Mutating a minibinder against a peptidoglycan-binding domain

Target, a peptidoglycan-binding domain-containing protein from Actinomycetes (possibly just one domain of it): MAVSVAMLGSGLLGVATATPASAATPTCDWVGSYAGAWVPMHRGTSTVNCNMVQGTNSPAVQKLQYSMNLCYGENLSLDGDFGPATKAALIRTQRKAGTPADGQYGPNTRTAMYHQAINGGCTRVP

Starting design, a 94-residue minibinder: SFAERIIEKYKDLSDKEADELIKKGKKYFKDPQLAKMMEDFVKALVSKKGRKFVKNFLNMSDEDQIEQTSGHYGISEETAKKFIKKLKEFLEEQ

Computed backbone of the complex, before any changes:
């Protein structure tokens, strides 16, 4: 019966393909080059589409701290620890960059803020 | 492991001992950039929060340590390799 085809996928296919899990963004935990800058990256997939939030500790957090010190005049310890001071600096950076200032680094913040350019100075990346 | 030996060696320094170690680290290099990098590393090593990062860094492979140092400071991998070799020598000598 043709009815089974039209009805069958909606419950499984629609829900499964539309769930937040299918859009999950991995944690940035590494540093790599991308579009002429040094940026936070997810090591396992080499994607720049990654997030960092308070409570993380990694080379990616250290790079975020370095980039905010270099490009936004912050004075963070380069300890790779995403603590309250790093979150506060990120909120200030996000406000200057014109993106929602929620204190979480993700793809929207990546494209809005400046990062250390490979050839010196600061640049934005896609 | 090397990382565990280094962390144990330096985790319980007094404030004065930590300050002295930082000063020794700064003087270990003539090049001002490398001296600053050493200062940053030793400051992390003597701090409670920074020791977690330092332990994880020292547990990386040699290739990963070089790559991440190069990307963090924006320096060549050749310079990063030389820095890391001298860093490890410094940490063992103290």
């Amino acid at each position: 019966m043709a009815v089974s085809v039209a009805m069958l996928g909606s419950g499984l296919l629609g829900v499964a393909t539309a769930t937040p899990a299918s859009a999950a963004t991995p944690t940035c935990d590494w540093v790599g080059s991308y579009a002429g800058a040094w940026v936070p990256m997810h090591r396992g997939t080499s994607t720049v589409n990654c997030n960092m939030v308070q409570g993380t500790n990694s080379p990616a957090v250290q790079k975020l701290q370095y980039s905010m010190n270099l490009c936004y005049g912050e004075n963070l310890s380069l300890d790779g620890d995403f603590g309250p001071a790093t979150k506060a600096a990120l909120i200030r950076t996000q406000r200057k960059a014109g993106t929602p200032a929620d204190g979480q680094y993700g793809p929207n913040t990546r494209t809005a803020m400046y990062h250390q350019a490979i050839n010196g100075g600061c640049t934005r990346v896609p | 492991s090397f990382a565990e030996r280094i962390i144990e060696k330096y985790k319980d320094l007094s404030d004065k001992e930590a300050d002295e170690l930082i000063k020794k680290g700064k003087k270990y290099f003539k090049d001002p950039q490398l001296a600053k990098m050493m200062e940053d590393f030793v400051k992390a090593l003597v701090s409670k929060k920074g020791r977690k990062f330092v332990k994880n860094f020292l547990n990386m492979s040699d290739e990963d340590q070089i790559e991440q140092t190069s990307g963090h400071y924006g320096i060549s991998e050749e310079t990063a390799k030389k820095f890391i070799k001298k860093l490890k020598e410094f940490l063992e000598e103290q």

The site on the target spanned strand residues W30, V31, G32, W38 and Q116, helical residues P59, Q62, K63 and Y66, and loop residues R43, N57, S58 and S77 to D81. The starting binder met it mainly with helices 4 and 5. All structures and effects described here came from computed models, and none was measured.

1. E67→L. In binder helix 5, E67 only grazed the target's W30. With this mutation in place, the target was predicted to be engaged far worse than by the starting design. The mutant could not be placed reliably on the target. So light a contact did not explain so large a loss, though a hydrophobic side chain may be unsuited to this spot at the edge of the interface.

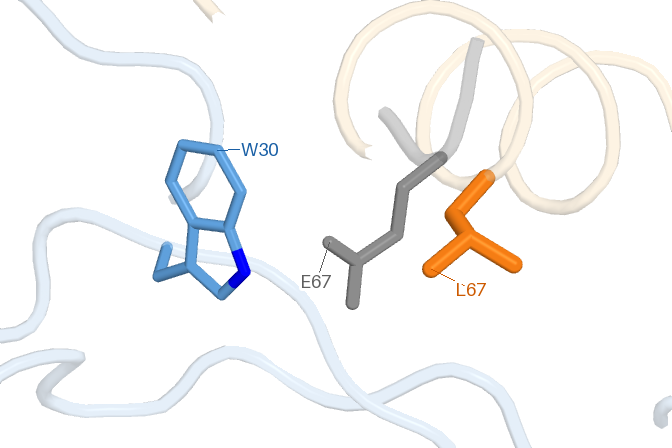
E67→L beside target W30, with the old side chain in gray, the new one in orange and target residues in blue. In every panel, a dashed line is a polar contact in that particular model; some don't hold up in repeat predictions, and the text doesn't count them.

2. Q68→E. Also in helix 5, Q68 lay against target W30 and V31 and hydrogen-bonded to the V31 backbone. The mutation greatly weakened predicted binding, leaving no dependable model of the complex. Glutamate has nearly the shape of glutamine but cannot donate a hydrogen bond, and its charge was probably costly to bury against the target's strand.

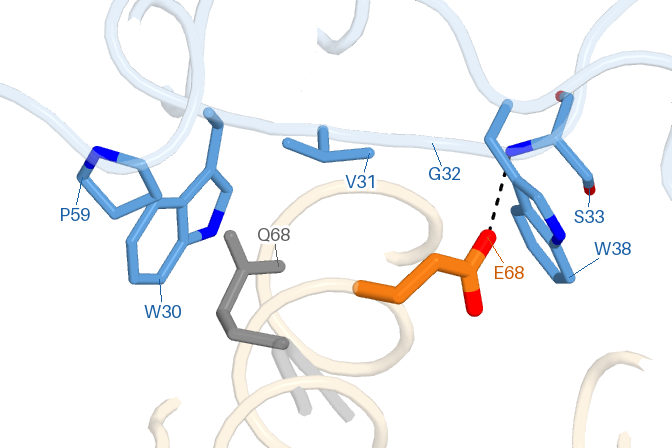
Q68→E with target W30, V31, G32, S33, W38 and P59.

3. E67→I. Binding was modelled with isoleucine replacing the helix 5 glutamate that brushed target W30, and the change hurt it badly. No trustworthy bound arrangement emerged. Isoleucine branches closer to the backbone than leucine does, so the shared result suggested a problem with hydrophobic bulk here more than with one particular shape.

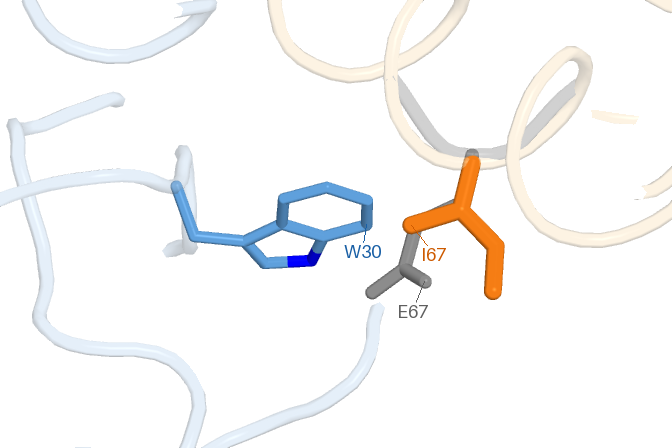
E67→I next to target W30.

4. F53→D. From binder helix 4, F53 nestled among target S58, P59, Q62, D79 and G80. The prediction was a far worse binder, whose position on the target was uncertain. Aspartate probably left much of the ring's space empty, and it would also have brought a negative charge close to the target's D79.

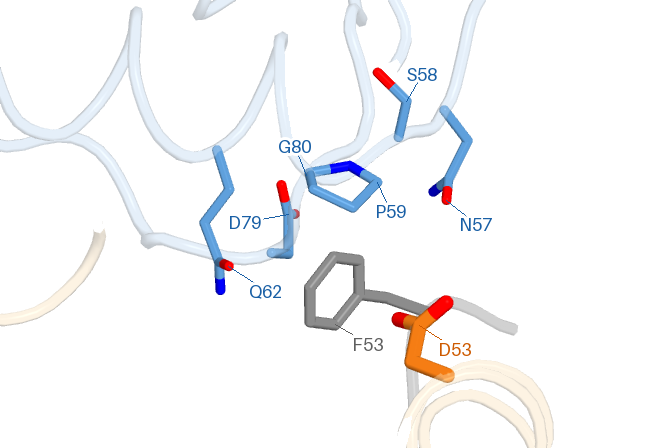
F53→D among target N57, S58, P59, Q62, D79 and G80.

5. E67→R. This reversed the charge of the helix 5 residue at the margin of target W30. With arginine there, modelled engagement was far poorer than for the starting design, and no convincing complex formed. Repulsion from the nearby target R43 may have contributed, but could not account for leucine and isoleucine. All three replacements carried more hydrocarbon than glutamate, a possible common cause.

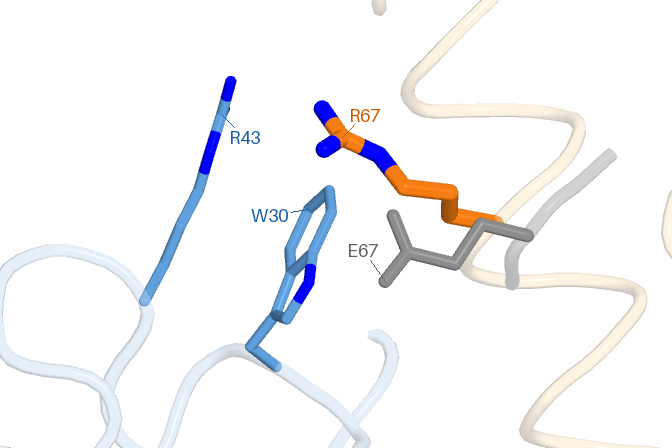
E67→R with target W30 and R43.

6. D64→K. In helix 5, D64 rested against target W30 and formed a salt bridge with target R43. The mutation sharply weakened computed binding, and the mutant had no reliable placement. The likely reason was electrostatic, since lysine would turn an attraction to R43 into a repulsion between positive charges.

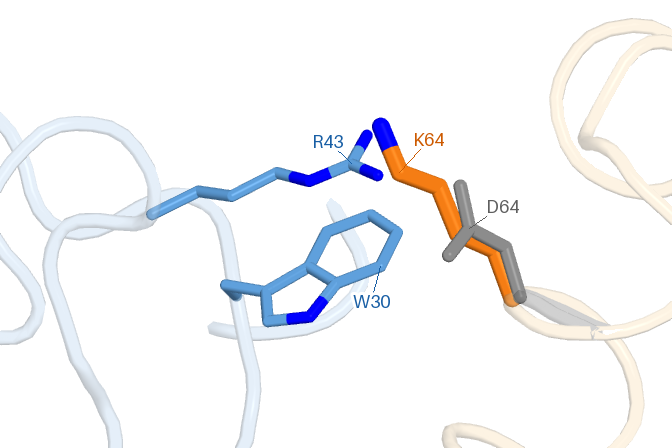
D64→K, laid onto the earlier design's pose, with target W30 and R43.

7. G71→L. G71 in helix 5 reached the target only through a backbone hydrogen bond to K63. Binding was evaluated with leucine here and was predicted to suffer greatly. The model gave no credible docked position. A branched, wholly nonpolar side chain may have fitted poorly beside target V31 and W38, where it could offer nothing to the polar backbone of the strand.

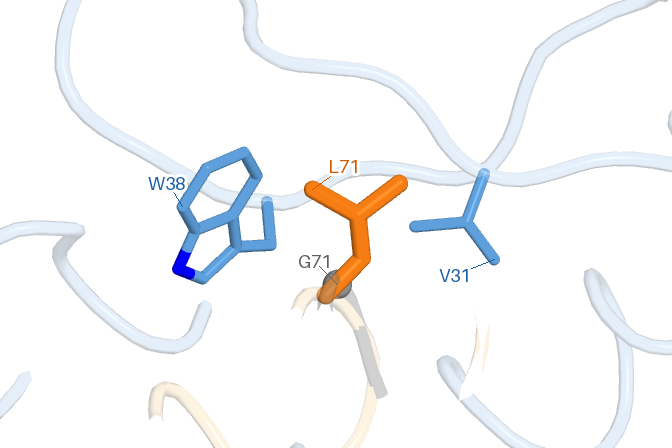
G71→L near target V31 and W38.

8. N56→G. N56 in helix 4 made only glancing contact with target N57. The result was essentially no change in predicted binding, and the starting design remained the current lead. Glycine had no persistent contact with the target, which suggested that the asparagine had contributed little.

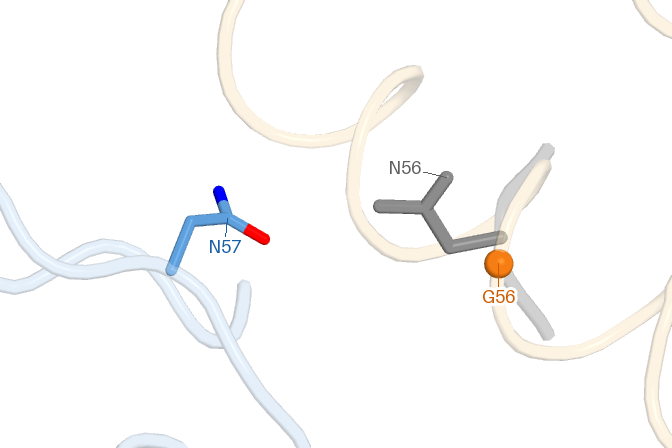
N56→G beside target N57.

9. A44→V. A44 sat in binder helix 3 and had no lasting contact with the target. With valine in place, the target was predicted to be engaged far better, and this mutant became the current lead. V44 settled against target L78 and D79, while binder K52 lost its contact with target N57. Valine's extra methyl groups probably closed a gap that alanine could not span, giving the exposed leucine of the target loop a hydrophobic partner.

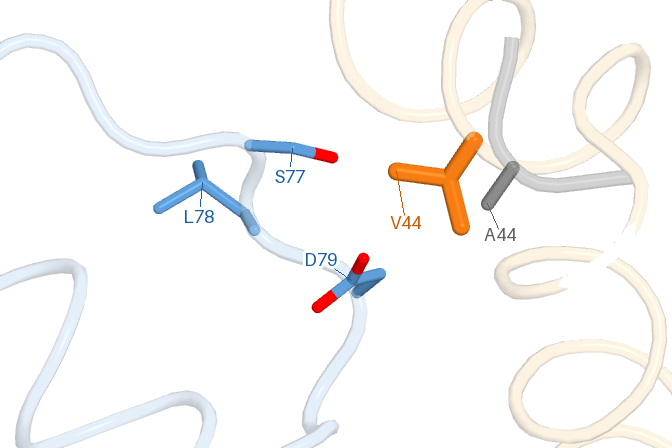
A44→V with target S77, L78 and D79.

10. G71→R. In the V44 lead, this helix 5 glycine still offered just its backbone hydrogen bond to target K63. The mutation strengthened predicted binding and was carried forward. R71 kept that bond, lay along target V31 and W38, and hydrogen-bonded to the V31 backbone. Binder Q68 gave up V31 and met target P59, while binder E67 gained close contact and a hydrogen bond with target W30.

Unlike leucine, arginine has a slender stem and a polar tip, which could plausibly cover the nonpolar surface and satisfy the backbone together. Leucine had been tried without V44, however, so the comparison was imperfect.

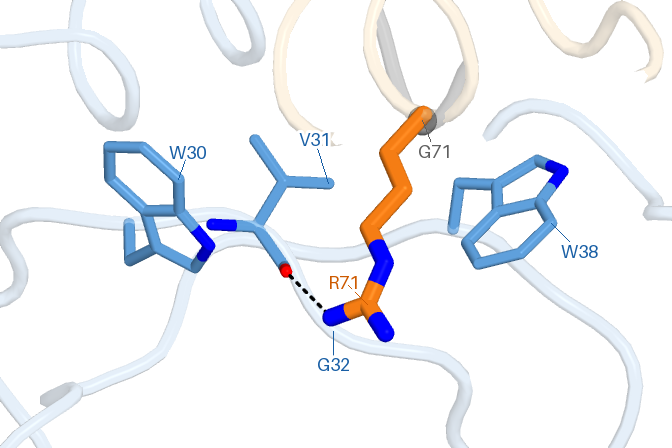
G71→R with target W30, V31, G32 and W38.

11. G50→H. G50 in helix 4 came just within reach of target D79. Binding was computed for the histidine mutant and fell far below that of the current lead. No well-defined complex was obtained. Glycine may have allowed the helix to approach the target's acidic loop closely, leaving too little room for an imidazole ring.

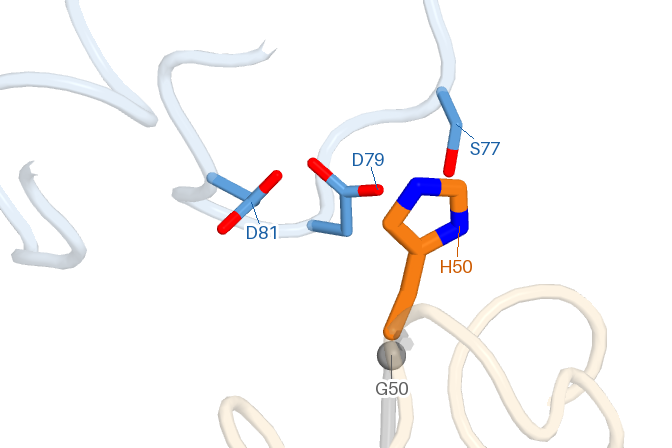
G50→H, laid onto the earlier design's pose, with target S77, D79 and D81.

12. M60→F. M60, in the binder loop before helix 5, leaned on target W30. The model showed no real change in binding, and methionine was retained. F60 touched both W30 and P59 of the target. Binder K52 regained target N57, and binder Q68 returned to target V31 while losing P59 and a hydrogen bond to Q62. Binder E67 no longer lay against W30. These gains and losses seemed to cancel.

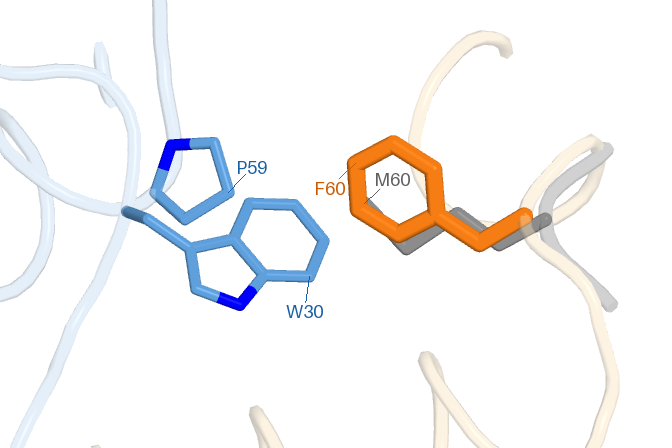
M60→F with target W30 and P59.

13. H72→L. In the current lead, H72 of helix 5 contacted target Q62 and Y66, and its backbone hydrogen-bonded to target K63. With leucine in place, the target was expected to be engaged better, so the mutation joined V44 and R71 in the lead. L72 preserved those interactions and also pressed against K63, and the neighboring binder Y73 reached target L78. The tyrosine ring and the hydrocarbon stems of Q62 and K63 probably made a surface better matched to leucine than to polar histidine.

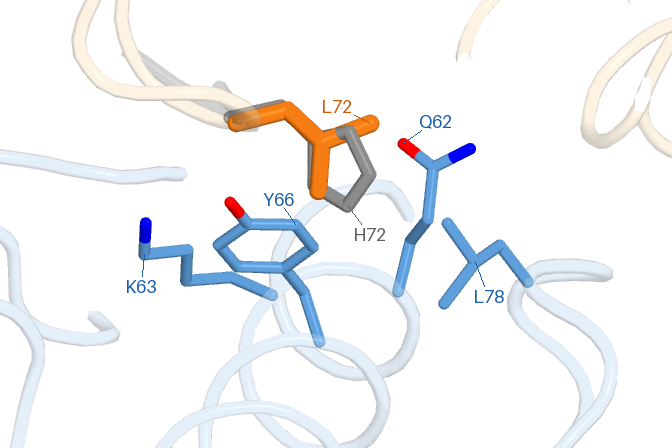
H72→L among target Q62, K63, Y66 and L78.

14. V44→H. The helix 3 valine sat against target L78 and D79. The mutation weakened predicted binding, and valine stayed. H44 still touched both residues and added a hydrogen bond to the L78 backbone, but binder D40 lost L78 and binder F53 lost target S58 and P59. The larger ring may have nudged the binder out of its seat, at a cost the new bond did not repay. Alanine thus appeared too small here and histidine too bulky or polar.

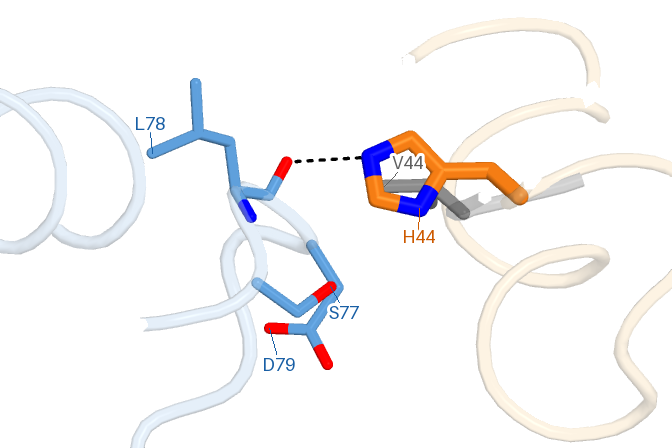
V44→H with target S77, L78 and D79.

15. F53→K. The helix 4 phenylalanine still lay among target S58, P59, Q62, D79 and G80. Binding was assessed with lysine in its place and was predicted to be worse, so the lead was unchanged. K53 touched only D79, while binder V44 lost target L78 and binder K49 lost target D81. Even with a charge complementary to D79, a thin, flexible chain apparently could not stand in for the ring. The drop was smaller than with aspartate, though that mutant had been built on the starting design.

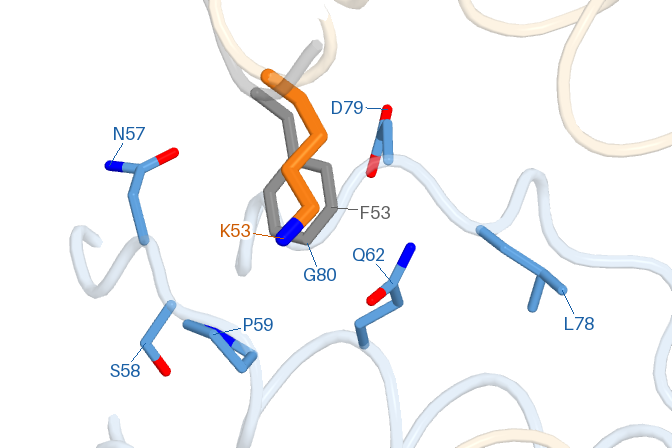
F53→K among target N57, S58, P59, Q62, L78, D79 and G80.

16. E67→N. In the current lead, E67 of helix 5 lay against target W30 and hydrogen-bonded to it. The mutation brought no appreciable change in modelled binding and was not adopted. N67 only skimmed W30. Binder M60 picked up target P59, and binder Q68 traded target P59 and Q62 for contact and a backbone hydrogen bond with V31. Neither the negative charge nor the bond to W30 seemed essential in this lead. Being compact and polar may have been enough, although the improved background could also have been more forgiving than the one that received leucine, isoleucine and arginine.

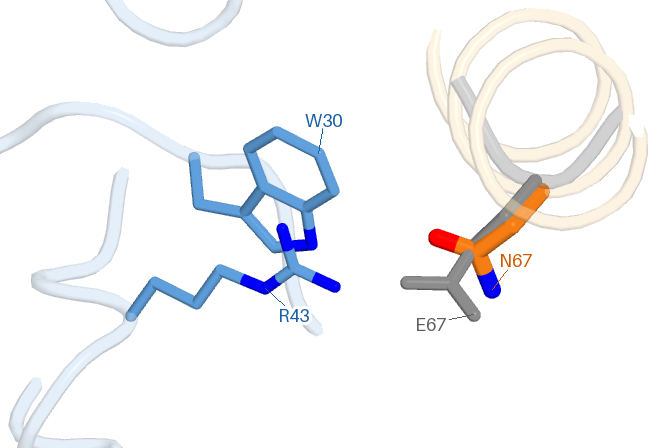
E67→N with target W30 and R43.

The best design overall was mutant 13, carrying A44→V + G71→R + H72→L. It was predicted to bind far better than the starting design, with a confidently modelled interface.

Final design: SFAERIIEKYKDLSDKEADELIKKGKKYFKDPQLAKMMEDFVKVLVSKKGRKFVKNFLNMSDEDQIEQTSRLYGISEETAKKFIKKLKEFLEEQ

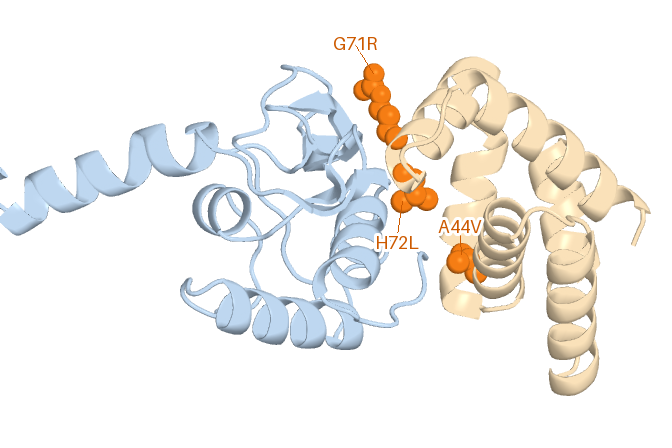
The whole final complex, with the target in pale blue, the binder in pale orange and the side chains that differ from the start as orange spheres.

Around the target's S58 to Q62 stretch and its L78 to D81 loop, the predictions favored close nonpolar fit: an aromatic ring at binder position 53, a small branched side chain at 44 and glycine left at 50. Binder D40 against target L78, and binder K49 in a salt bridge with target D79, completed this side without being tested. Against target Q62, K63 and Y66, leucine was preferred to histidine at binder position 72, with Y73 alongside touching target Y66 and L78 and making a backbone hydrogen bond to Q116.

Along the target's W30, V31 and W38, the predictions favored side chains that combine surface contact with polar bonding: arginine at binder position 71, neutral glutamine at 68 and aspartate at 64 to pair with target R43. There was some freedom at binder position 60 (methionine or phenylalanine), 67 (glutamate or asparagine) and 56 (asparagine or glycine). The models argued against a charged residue at 53, histidine at 44 or 50, lysine at 64, glutamate at 68, leucine at 71, and leucine, isoleucine or arginine at 67.